Edits to a minibinder against YahA

The target was YahA, from Enterobacteriaceae.

Target sequence: MENHAKFVATEILNQLGGNRFIAMTGAKNFACFDENGESGLCFRLPSNFAMKGINLVKIKLTFSDTYLVTFSRVRGATVKEISKFDNIYCDQLECLFNEQTGLATRL

Starting binder sequence: SNNPNGIDVSAEEIVQAVADDLKETMARVKGFSRDEKIAHFEKGIGRFEKVIAIFKREPDENSPAVIKALEEILEIFKKSLRAARAAQ

Backbone model:
Amino acid sequence: MENHAKFVATEILNQLGGNRFIAMTGAKNFACFDENGESGLCFRLPSNFAMKGINLVKIKLTFSDTYLVTFSRVRGATVKEISKFDNIYCDQLECLFNEQTGLATRL
Amino acid sequence: SNNPNGIDVSAEEIVQAVADDLKETMARVKGFSRDEKIAHFEKGIGRFEKVIAIFKREPDENSPAVIKALEEILEIFKKSLRAARAAQ
């Protein structure tokens, strides 16, 4: 049976561009999660590649059917939230990612 | 195995996605002016050099195939840039 959290995370990755996104950004360590019934995708970016040292991205599908997107910098045991955006729709994910990270997602 | 929440990624699928995006990009660029083509290819070359360097710096099992695909695209962009600069 399909894991709901993994299904949601896979859909989010596809909305970012799927395998193209990976090749363009170096995104890695993709994982699904569930927080009290709200599922999502998290992943890492290479060190010192994105703007502001962003290397952790978390995208959660909320009960409002919109995304909560968090961009963070992880260094050792320290996690710093750089920015967070709520009420994001699926067709806004790619643009938001580009604006916040400076990384292109398309050729 | 050790990460049941992990999402698996295939090098073959990544390479195919890059090839597909190249086709779309080159079709879109056909409608560009000379100056737009030059800007597009110059920007892309810079981006691919950076991304290739990142995959080399922090490699994983998929990195060799992805690097090879990106290096092929980089060469195509370089050739396309030369052609665009030469056009009159």

All structures and binding effects described here came from computation, not from measurement.

Step 1 made the edit I54V in the binder's second helix, where the isoleucine lay against target P46 and F49. The variant outperformed the starting design in silico and became the parent sequence, the basis for further edits. Valine kept both contacts, while binder V51 lost touch with target M24, so the contacts did not explain the gain.

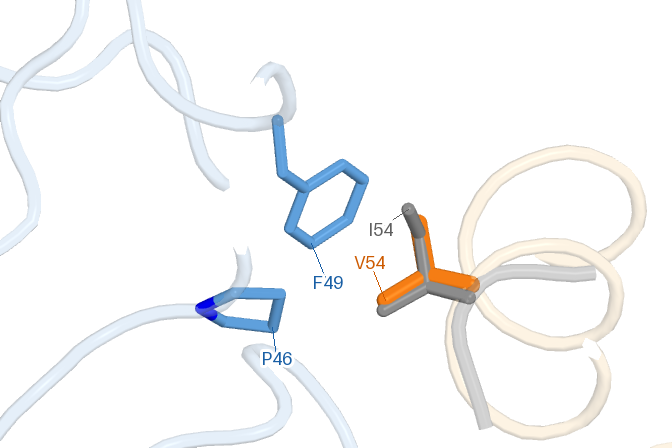
I54V beside target P46 and F49, with the old side chain in gray, the new one in orange and target residues in blue. Each close-up shows one of several predicted models, with close polar atoms joined by dashes; a bond that most other predictions lack is treated as absent in the text.

Step 2 tried V51K one turn earlier in that helix, at a valine resting on target F49. The edit was predicted to be harmful and was dropped. Lysine still met F49 and also reached target M24, hydrogen bonding to its backbone, while binder F48 lost contact with M24. The cost of placing a charge among nonpolar side chains probably outweighed the added contacts.

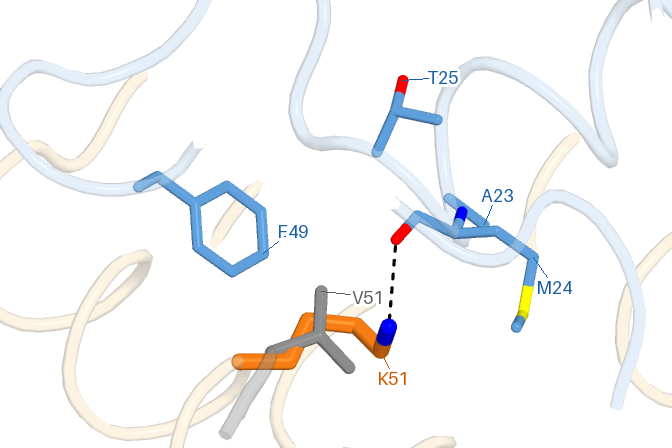
V51K with target A23, M24, T25 and F49.

Step 3, E58H, changed the loop after the second helix. The glutamate formed a salt bridge with target K28, leaned on P46 and hydrogen bonded to the backbone and side chain of S47. Histidine was predicted to diminish binding, so E58 stayed. It retained only a hydrogen bond to target S47, and binder R57 lost its bond to that serine's side chain. Losing the charge pair and part of this network was the likely cause.

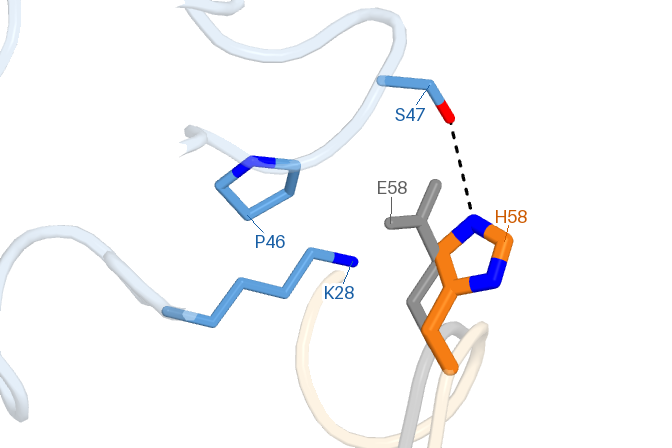
E58H with target K28, P46 and S47.

Step 4 introduced G6V in the binder's N-terminal loop, where the glycine backbone hydrogen bonded to target K6. Predicted binding was about the same, and the edit was not kept. Valine lacked that bond and only grazed target K6, F30 and A31, which suggested that the bond was dispensable.

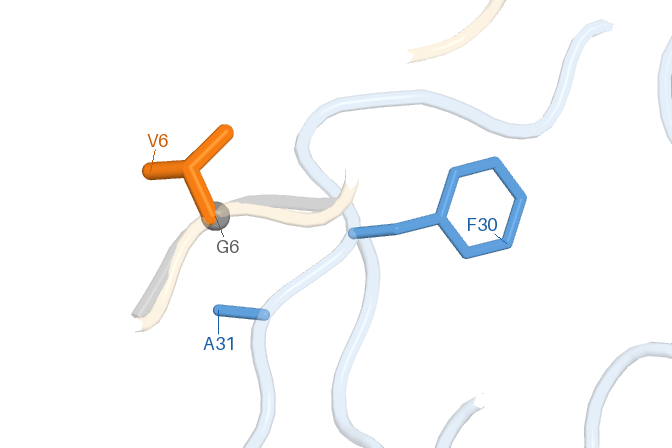
G6V near target F30 and A31.

Step 5, I73A, shortened a third-helix side chain that touched L107, the last residue of the target chain. This was predicted to boost binding and entered the parent sequence. Alanine had no lasting target contact and binder F48 lost target M24, but binder R28 gained a hydrogen bond to the L107 backbone. Removing bulk may have let the target's tail settle against the first helix.

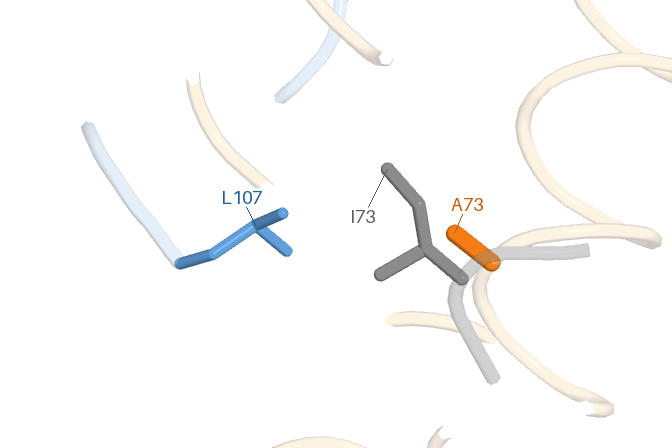
I73A near target L107.

Step 6 tested R57Y at the end of the second helix, where arginine hydrogen bonded to both the backbone and side chain of target S47. The variant underperformed in silico and was set aside. Tyrosine found no stable partner on the target, so the lost bonds apparently went uncompensated.

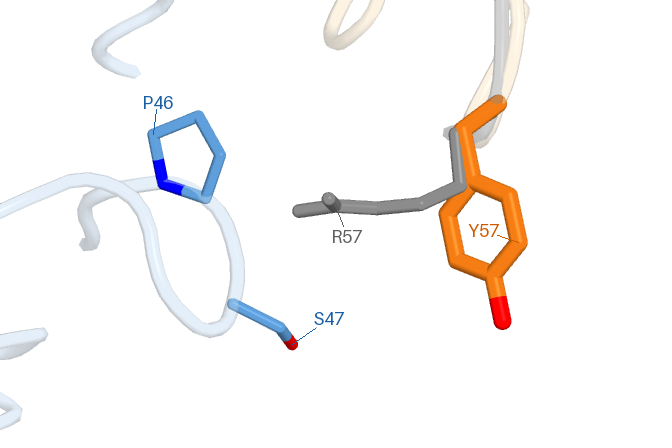
R57Y with target P46 and S47.

Step 7, E58Y, returned to the glutamate that engaged target K28, P46 and S47. The edit was predicted to be harmful, and the parent sequence stood. Tyrosine kept only the P46 contact, and binder R57 also let go of S47. As with histidine, a ring seemed a poor substitute for a carboxylate that could both pair with lysine and accept hydrogen bonds.

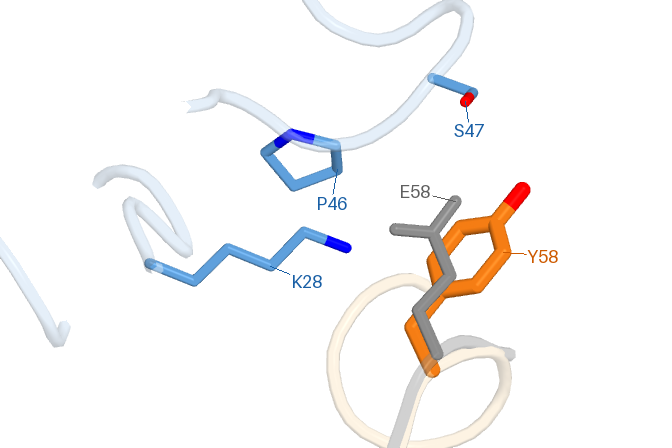
E58Y with target K28, P46 and S47.

Step 8 reversed a charge with E13R, near the start of the first helix, where glutamate only brushed target N19. The change was neutral in silico and was not carried forward. Arginine made equally faint contact, suggesting that charge mattered little at this edge of the interface.

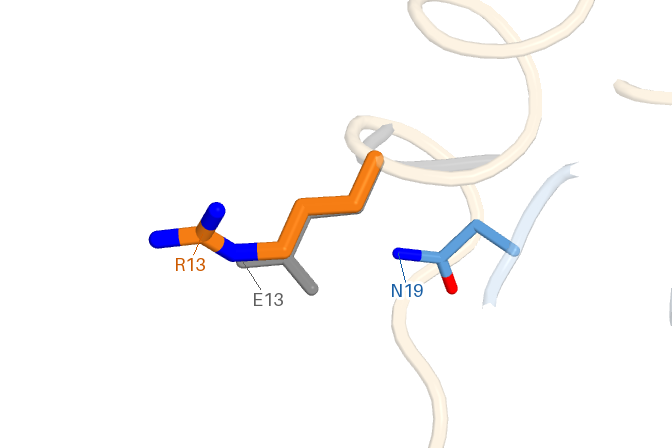
E13R near target N19.

Step 9, V54A, further trimmed the side chain facing target P46 and F49. It was predicted to be harmless but offered no advantage, so valine remained. Alanine still touched both residues. Binder V51 gained target T25, while binder R57 lost its bond to the target S47 side chain and binder E58 came off P46. These shifts may have offset one another.

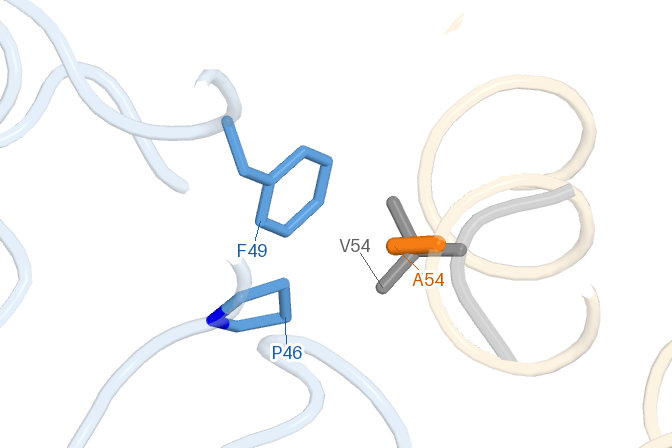
V54A beside target P46 and F49.

Step 10 combined two edits, N5Y/E13L. In the N-terminal loop, binder N5 lay against target C32 and shared a backbone-to-backbone hydrogen bond with it, while E13 skimmed target N19. The pair performed about as well as the parent sequence in silico and was not adopted. Both new residues reproduced the old contacts, plausibly because backbone pairing and a glancing touch depend little on the side chain.

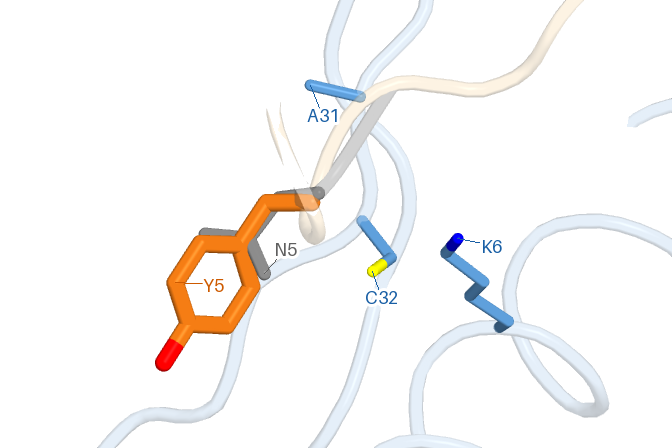
N5Y with target K6, A31 and C32.

Step 11 made I14L/A17Y in the first helix. Binder I14 nestled against target N19, I22 and A23, and A17 against target N19 and R20. Together the edits were predicted to diminish binding sharply, and both were discarded. Leucine lost A23, whereas tyrosine kept alanine's partners. A poorer fit at position 14 or crowding at 17 could have been responsible, but neither edit was tested alone.

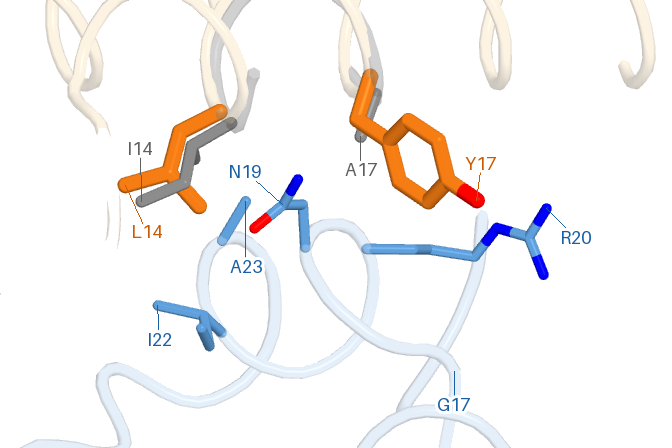
I14L/A17Y with target N19, R20, I22 and A23.

Step 12, E13P, again replaced the glutamate at the fringe of target N19. Proline was predicted to be helpful and joined the parent sequence. It too made only slight contact with N19, so the interface offered no explanation. Since arginine and leucine had made little difference, proline's rigid backbone may have helped to set the start of the helix.

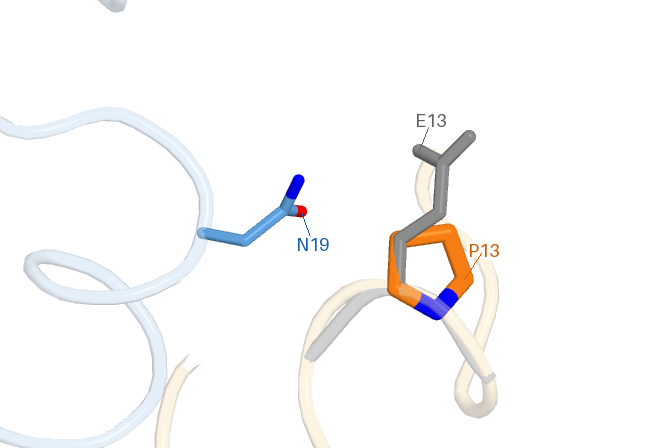
E13P near target N19.

Step 13, I14V/V51D, altered the isoleucine on target N19, I22 and A23 and the valine on target F49. This variant underperformed the parent sequence in silico and was dropped. Both positions kept their partners. Elsewhere, binder F55 shifted from target A23 to T25, binder K50 met target F49, and binder R47 bonded to the target R106 backbone. A charge at position 51 may again have been costly, although the smaller residue at 14 could also have contributed.

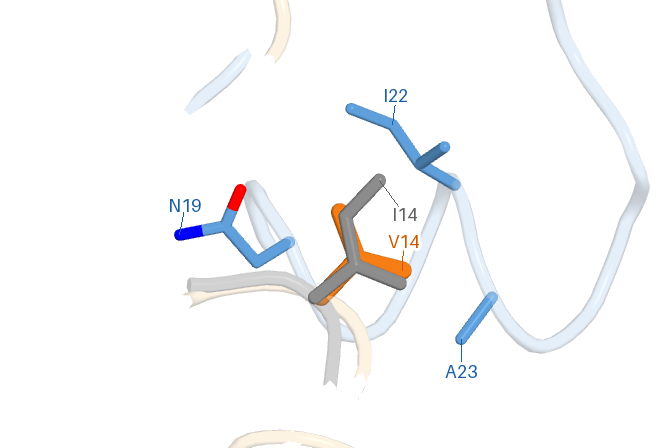
I14V with target N19, I22 and A23.

Step 14 tried V9E/I14Q. Binder V9, in the N-terminal loop, touched target I22 and F30, adjoining the N19, I22 and A23 patch under binder I14. The pair was predicted to be very harmful and was not kept. Glutamate hydrogen bonded to the backbone of target N29 and F30 but left I22, and glutamine held only I22. Binder G6, I7 and R28 lost their hydrogen bonds to target K6, F30 and L107, respectively. Polar groups on this largely nonpolar surface probably unsettled the loop, though the two edits' effects could not be separated.

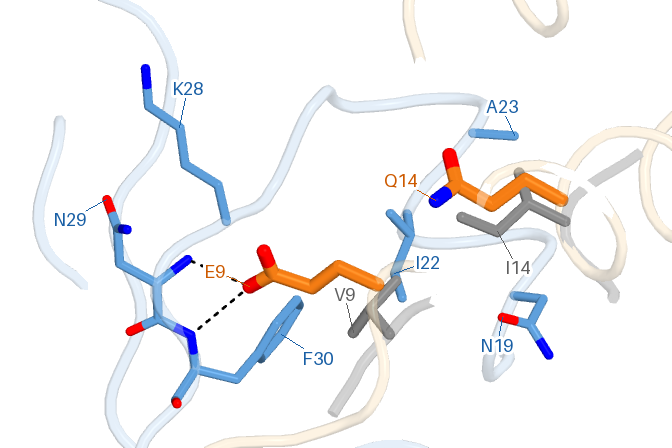
V9E/I14Q with target N19, I22, A23, N29 and F30.

Step 15 made R47N/F48L in the second helix, where arginine touched target A104 and phenylalanine touched target L107. The edits were predicted to boost binding, and both passed into the parent sequence. The smaller residues kept those contacts, while binder V51 gained target M24 and T25 and binder F77 reached L107. Less bulk may have let the helices sit closer to the target, but neither edit could be credited alone.

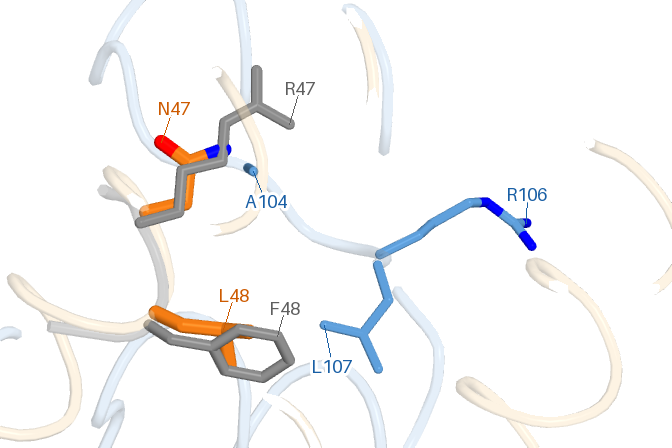
R47N/F48L with target A104, R106 and L107.

Step 16, K50E, reversed the charge of a second-helix lysine that lightly touched target F49. Predicted binding hardly moved, and lysine was retained. Glutamate was just as peripheral, which probably explained why this position accepted either charge.

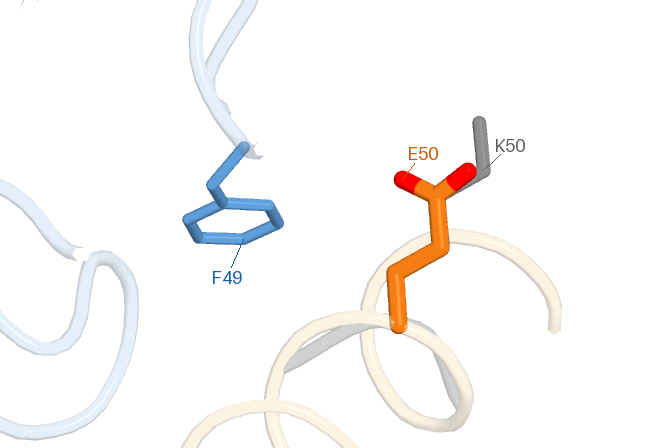
K50E near target F49.

The best design carried E13P/R47N/F48L/I54V/I73A. It far outperformed the starting design in silico, and its interface was predicted with confidence.

Final binder sequence: SNNPNGIDVSAEPIVQAVADDLKETMARVKGFSRDEKIAHFEKGIGNLEKVIAVFKREPDENSPAVIKALEEALEIFKKSLRAARAAQ

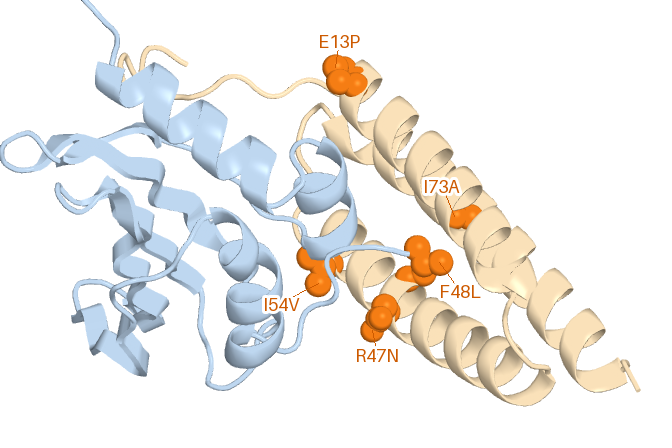
The whole final complex, with the target in pale blue, the binder in pale orange and side chains that differ from the start as orange spheres.

Overall, the predictions favored compact nonpolar side chains over YahA's nonpolar surface: binder V9 and I14 around target I22, V51 on target M24, T25 and F49, and valine or alanine at 54 on target P46 and F49. Beside that surface they favored specific polar partners, with binder E58 paired to target K28 and both R57 and E58 bonded to target S47. The binder's N-terminal loop held target C32 and F30 through the backbones of N5 and I7. Target L107 was enclosed by binder L22, L48 and F77, with hydrogen bonds from D21, T25 and R28.

The predictions also favored proline at binder position 13, alanine at 73 and the smaller N47/L48 pair, while positions 5, 6 and 50 tolerated the edits tried. They argued against rings in place of R57 or E58, against lysine at 51, and against all three paired edits that replaced I14, especially those that also added bulk at 17 or charge at 9.